Designing a minibinder against a VRR-NUC domain

The target was a VRR-NUC domain-containing protein from Campylobacterales, possibly one domain of a larger chain. Its site comprised a strand, the loop following it and a neighbouring helix.

Target sequence: MSEQQIQKKIIDYLNRIGAYSVKTVATNRAGTPDILACLNGKFIAIEVKRPGGRVTPLQEHHINEIKKAGGIAFVAHSVDEVKQNLEELI

Starting binder, 92 residues: SLEDLIRALAEATNNPVDSVRRFFLEKILPYFGEDGVRVLRVLYRAALEARRRGRPFFIPERVDGRDYLMGVVPVPEDNSWEILVLEVNPNQ

Predicted complex (target, then binder):
Amino acid sequence: MSEQQIQKKIIDYLNRIGAYSVKTVATNRAGTPDILACLNGKFIAIEVKRPGGRVTPLQEHHINEIKKAGGIAFVAHSVDEVKQNLEELI
Amino acid sequence: SLEDLIRALAEATNNPVDSVRRFFLEKILPYFGEDGVRVLRVLYRAALEARRRGRPFFIPERVDGRDYLMGVVPVPEDNSWEILVLEVNPNQ
């Protein structure tokens, strides 16, 4: 399954649970998360990777900075991982 | 000209000209095709307004039937602005 197919499934899930979602189409900086969302007043950022895919150090930095600001940020390889990471919010 | 617009956006966002040129050629042009120059103009307008206000600024823009937010956000670490194109309500 391609990264784009996984992104589409994640966005479909986020829509089903009532999140407001946007997709990053283009940025001039590396590491910006692929999917941004708001659910229950929380800022959510998701970096999507194929199974076995690795985050870059820059992606990891952005995830950590979002967490420091009080948001939810993580890497997901599937919709199930998104569900796991959002478990306490739902 | 396109080059003039690239340089203007680079100056407005405090990014290297070569970096903005690569961004256009690698991210904007392949995605938007002939609308790419229009998108770059919208990003430039957003950058000017963001600098005037001292905060993030996005312009809603509809391109080929899809809704986008095109804008900039500050990057305090290096005193520059990140240039962003976001698709609103994807899969809708």

The binder's third strand paired with the target's backbone between S21 and N28, while its second helix lay against target V25 to N28. All complexes were modelled, so structures and outcomes alike are predictions rather than measurements. Mutations always refer to the binder.

Round 1 tried K27N+S80Y+L84E+V88I. V88 had rested on target Y20, while the others only grazed the target, K27 near A26, S80 near R29 and L84 near T24, A26, T27 and T32. Binding was predicted to be far worse, and the model could not place the binder reliably. A charge at the partly sheltered position 84 may have been costly, but no contacts were available to check this.

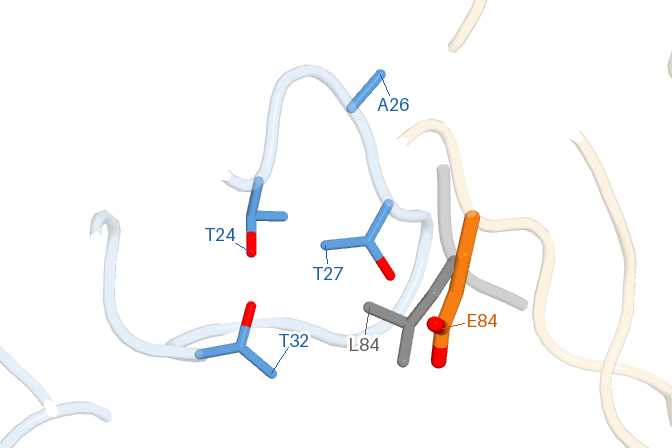
L84E beside target T24, A26, T27 and T32, with the old side chain gray, the new one orange and target residues blue. Throughout, dashed lines are the polar contacts of just the one model drawn; the discussion ignores those that don't recur across predictions.

Round 2 introduced L84I+P90A+N91D+Q92N. L84 had made only light contact, P90 had packed on target I11 and K23, N91 had hydrogen-bonded to target K8 and D12, and Q92 had brushed target N15. The design ranked about level with the start and was not kept. I84 settled against target T24 and T27, while positions 90 and 91 lost their hold. Either gains offset losses or those tail contacts mattered little.

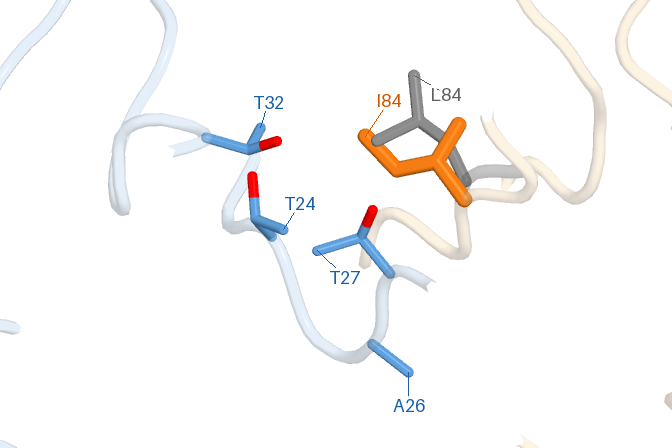
L84I with target T24, A26, T27 and T32.

Round 3 made F23Y+Y31K+V75I+L86N. F23 had covered target A26 to N28, Y31 target V25, V75 target R29, and L86 target V22 and T24. The modelled interaction got much weaker. Y23 gained a hydrogen bond to the target's A26 backbone and N86 one to target T24, but binder I83 lost its backbone bond to target T27. Polar groups beside the target's valines probably gave up more in hydration than the new bonds repaid.

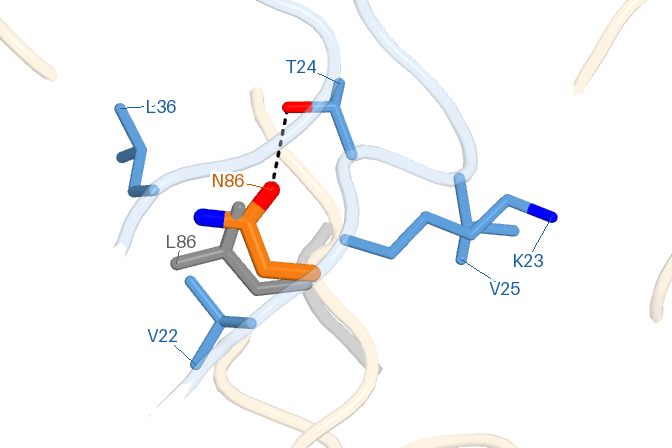
L86N among target V22, K23, T24, V25 and L36.

Round 4 tested L84V+L86V+E87W+P90L, replacing the loosely engaged L84, L86 on target V22 and T24, E87 paired with the target's K23 backbone, and P90 on target I11 and K23. Predicted binding hardly moved, and the start was retained. V84 packed on target T27 and T32, W87 reached target V25, and L90 spread across target I11 and S21 to K23. Lost hydrogen bonds, including binder N89's pairing with target S21, may have cancelled the extra packing.

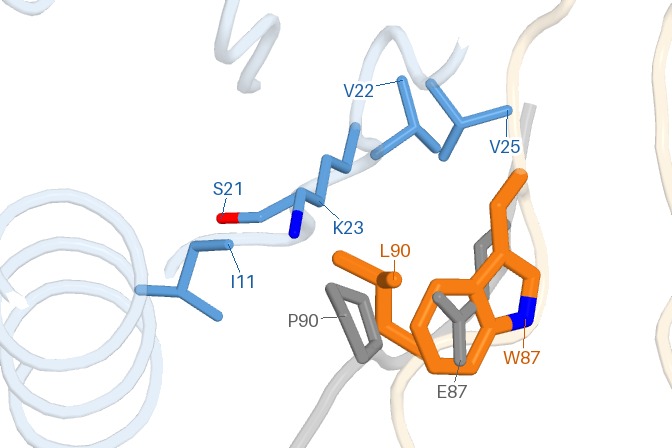
P90L and E87W near target I11, S21, V22, K23 and V25.

Round 5 brought E82R+L84Q+E87M+Q92V. E82 had hydrogen-bonded to target T27 and T32, E87 had paired with target K23, and L84 and Q92 had been marginal. The ranking was essentially unchanged, so nothing carried forward. R82 packed on target R29 and T32 without the old bonds, M87 touched target V25, and binder S80 bonded to target R29. The hydrogen bonds of E82 appeared replaceable.

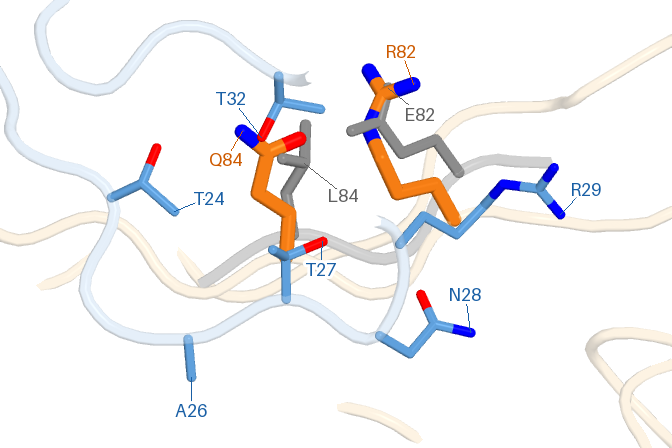
E82R and L84Q with target T24, A26, T27, N28, R29 and T32.

Round 6 applied Y31V+E87R+P90E+Q92M. Y31 had lain on target V25, E87 opposite target K23, P90 on target I11 and K23, and Q92 near target N15. This was predicted to improve binding, and it became the best design so far. V31 still touched target V25, and E90's backbone bonded to target N15. Binder N91 lost its former partners, while binder N89 gained packing on target I11 and S21 and a further hydrogen bond to S21. The reseated tail may have helped, despite R87 lying near the like-charged target K23, though no single mutation could be credited.

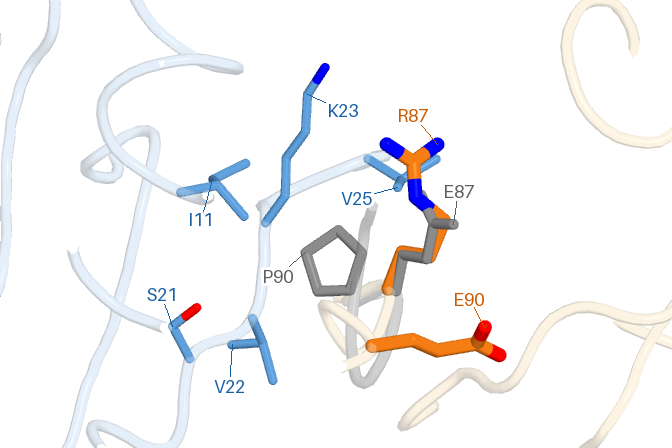
E87R and P90E near target I11, S21, V22, K23 and V25.

Round 7, built on that design, tried K27Q+L69I+W81S+E82H. K27 had skimmed target A26 and T27, L69 target Y20 and V22, and W81 target N28, while E82 had bonded to target T27 and T32. The variant ranked lower and was dropped. H82 kept those bonds, and Q27 and S81 added others, to target T27 and N28. The contacts did not explain the decline; removing tryptophan might have loosened the binder's own core.

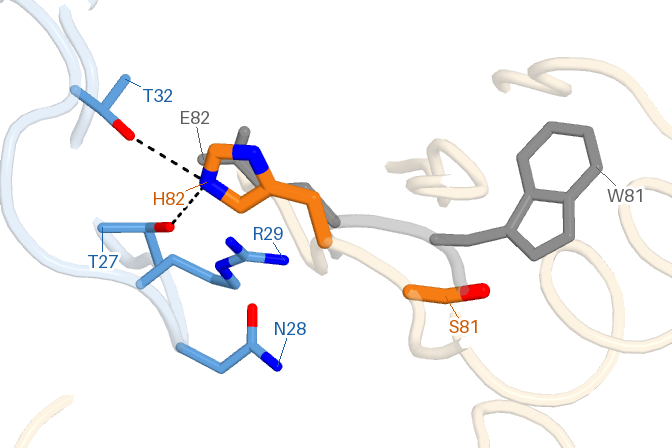
E82H and W81S beside target T27, N28, R29 and T32.

Round 8 combined K27R+V31F+V88F+E90D. K27 had been peripheral, V31 had met target V25, V88 target Y20, and E90's backbone target N15. The result was predicted to bind much more weakly. F31 stayed on target V25 and F88 reached both target Y20 and V22, but D90 lost the bond to target N15. The bulkier ring or shorter acid may have shifted the tail.

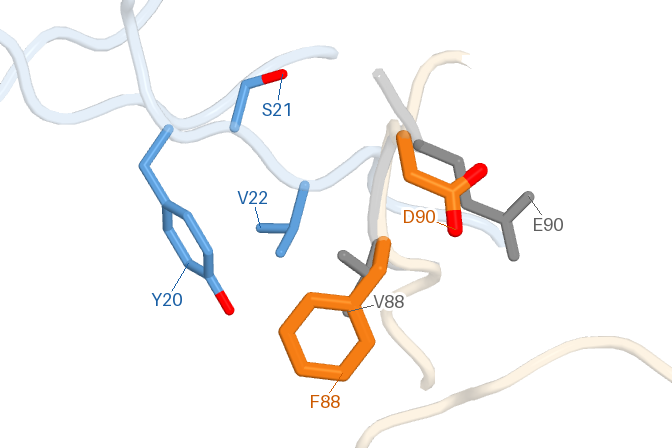
V88F and E90D with target Y20, S21 and V22.

Round 9 made V31M+V85W+L86F+N89Y. V31 had touched target V25, V85 had paired and packed with target V25 and A26, L86 had covered target V22 and T24, and N89 had bonded to target S21 beside I11 and V22. The design ranked far lower, with no dependable bound arrangement. Several large aromatics along the pairing edge plausibly kept the backbones apart.

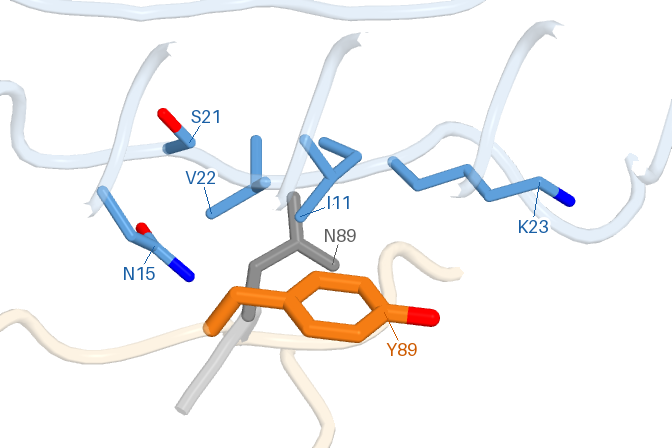
N89Y among target I11, N15, S21, V22 and K23.

Round 10 tested F23L+I83L+V85A+N89P. F23 had lain over target A26 to N28, I83 had bonded to target T27 and N28, V85 had sat on target V25 and A26, and N89 had held target S21. These mutations were predicted to impair binding severely. L23 and L83 preserved their contacts, but A85 lost its packing and P89 its hydrogen bonds. Proline has neither a backbone NH nor a side-chain amide, which likely left the end of the strand unfastened.

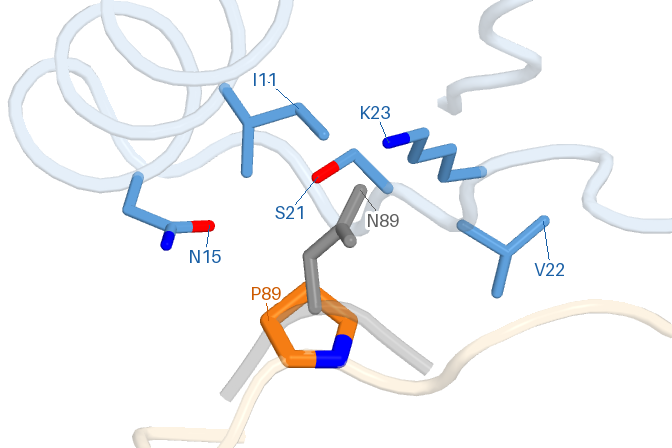
N89P with target I11, N15, S21, V22 and K23.

Round 11 introduced N15D+V75L+V88Q+N89D. The binder's N15 had grazed target N28, V75 had packed on target R29, V88 on target Y20, and N89 had bonded to target S21. The modelled interaction weakened sharply. D15 formed a salt bridge with target R29, and L75 and Q88 kept their partners, but D89 retained only target I11. Aspartate resembles asparagine in shape, yet its charged side chain cannot donate a hydrogen bond, which may explain the release of target S21.

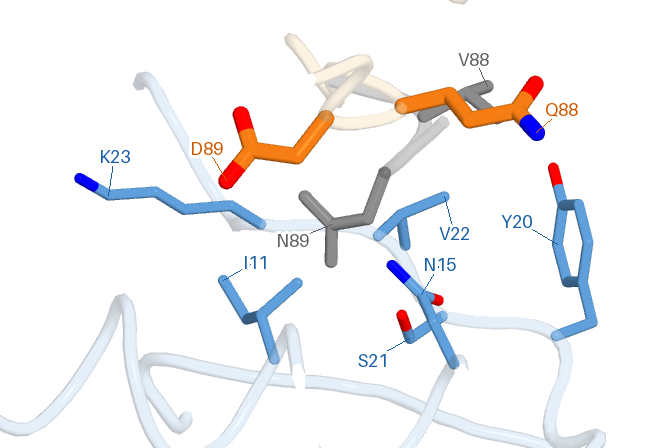
N89D and V88Q near target I11, N15, Y20, S21, V22 and K23.

Round 12 tried N15D+V85I+V88Q+N91S. Binder N15 had been near target N28, V85 on target V25 and A26, V88 on target Y20, and N91 on target N15. It was predicted to bind worse. The salt bridge to target R29 reappeared and I85 kept valine's contacts, but Q88 and S91 made only glancing contact, and binder V75 left target R29. The decline was smaller than in round 11, consistent with N89 being worth keeping, although other positions also differed.

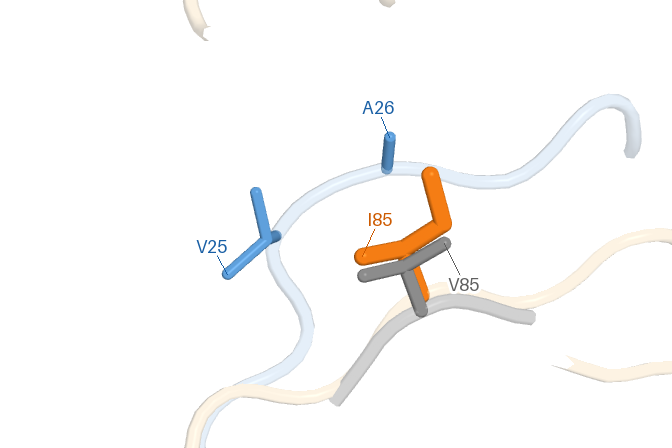
V85I against target V25 and A26.

Round 13 applied L84E+R87I+N89H+E90L. L84 had lain loosely near target T24 and T27, while R87, N89 and E90 had bonded to target K23, S21 and N15, respectively. The ranking fell steeply. I87 packed on target K23 and V25, but H89 kept only the backbone pairing with target S21, and L90 lost contact. The missing tail bonds probably hurt, as may the charge of E84, which found no partner.

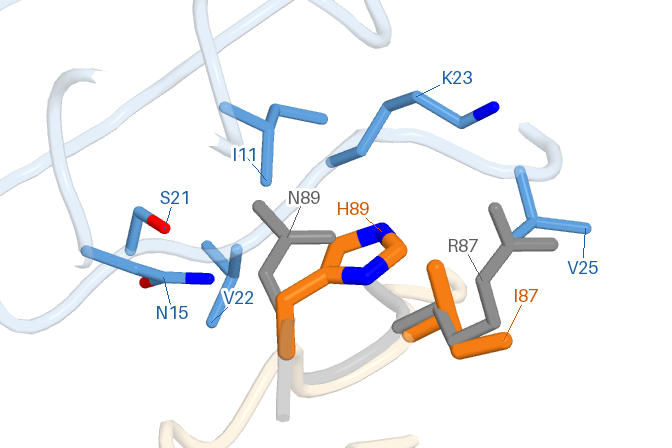
N89H and R87I with target I11, N15, S21, V22, K23 and V25.

Round 14 made F24Y+V31Y+V85A+E90P. F24 had no lasting target contact, V31 and V85 had both packed on target V25, and E90 had bonded to target N15. Weaker binding was predicted. Y31 and P90 recovered their starting contacts, but A85 again lost its packing, and binder N89 slipped off target I11. Alanine seemed too small, though partly undoing round 6 could also have been responsible.

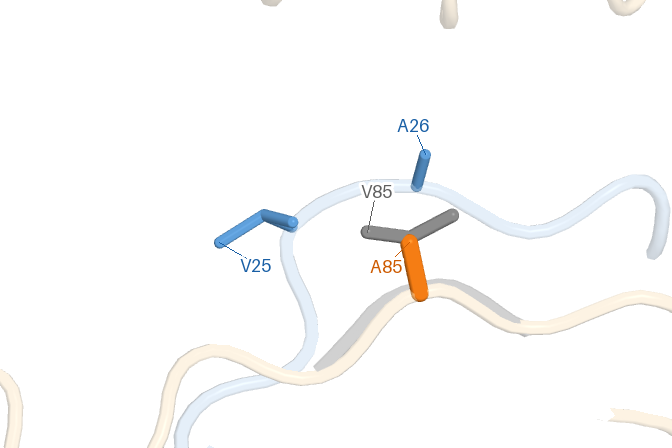
V85A beside target V25 and A26.

Round 15 tested R87E+E90P+N91S+M92Q. R87 had paired with target K23 despite their like charges, E90 and N91 had touched target N15, and M92 had been free. The design ranked lower. E87 removed the repulsion and S91 bonded to target N15, but binder N89 lost a hydrogen bond to target S21 and its packing on target V22. The seating of N89 apparently mattered more than charge matching.

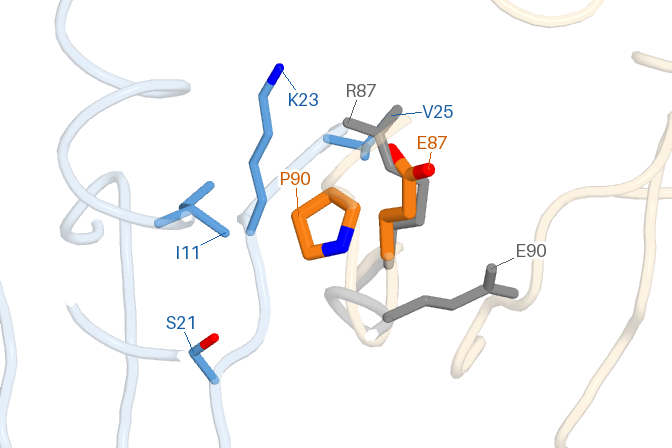
R87E and E90P near target I11, S21, K23 and V25.

Round 16 combined V75I+V85I+N89D+N91S, at positions that had met target R29, V25 and A26, S21, and N15, respectively. Predicted binding was much worse. I75 and I85 kept their contacts, S91 drifted free, and D89 once more abandoned target S21. That repeated loss pointed to position 89 as a likely cause.

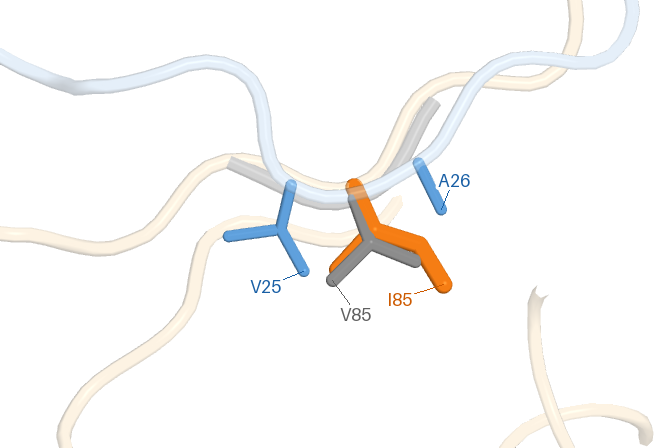
V85I with target V25 and A26.

Round 17 brought V75W+D78Q+E82I+L84I. V75 had packed on target R29, D78 had formed a salt bridge with it, E82 had bonded to target T27 and T32, and L84 had been loosely engaged. The design was predicted to bind more tightly and became the best so far. Q78 lost contact, but W75 covered target N28 and R29, I82 packed on target R29, and I84 on target T24 and T27. Binder F32 and Y68 also closed on target V25. Broader packing probably outweighed the lost polar bonds, although I84 had brought no net gain in round 2's combination.

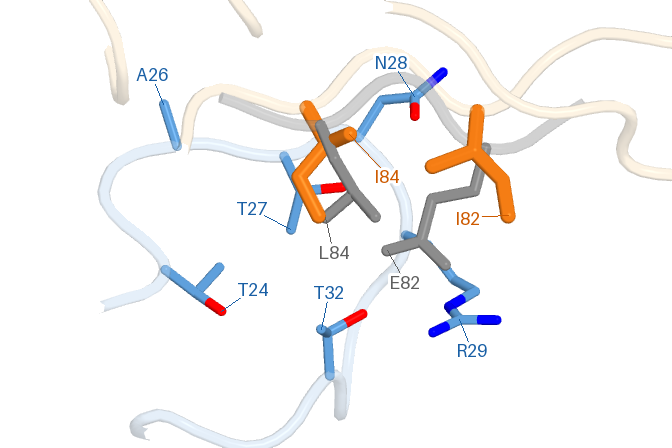
E82I and L84I among target T24, A26, T27, N28, R29 and T32.

The best design overall carried Y31V+E87R+P90E+Q92M from round 6 and V75W+D78Q+E82I+L84I from round 17. It ranked far higher than the start, with a confidently modelled interface.

Final binder: SLEDLIRALAEATNNPVDSVRRFFLEKILPVFGEDGVRVLRVLYRAALEARRRGRPFFIPERVDGRDYLMGVVPWPEQNSWIIIVLRVNENM

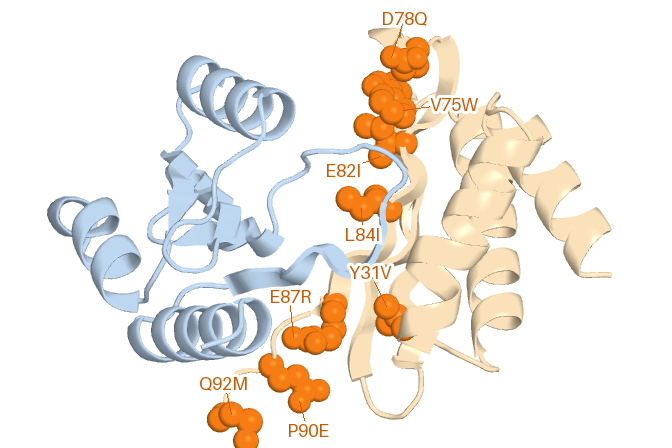
The whole final complex, target pale blue and binder pale orange, with side chains that differ from the start as orange spheres.

The predictions favor a binder whose strand pairs with target S21 to N28 through positions 83, 85, 87 and 89. They favor asparagine at 89, bonded to target S21, and valine at 85 and 88, on target V25 and Y20. Every replacement at those three positions ranked lower, though always alongside other mutations. The preferred surface is largely nonpolar, with leucine or perhaps valine at 86 on target V22, isoleucine at 84 on the target's threonines, F23 over target A26 to N28, and V31, F32 and Y68 around target V25. At target R29, the models favor packing by tryptophan at 75 and isoleucine at 82, with no salt bridge required. They disfavor combinations that put large aromatics at 85, 86, 88 or 89, an acid at 84 or 89, or polar groups against the target's valines, and tail changes that unseat N89.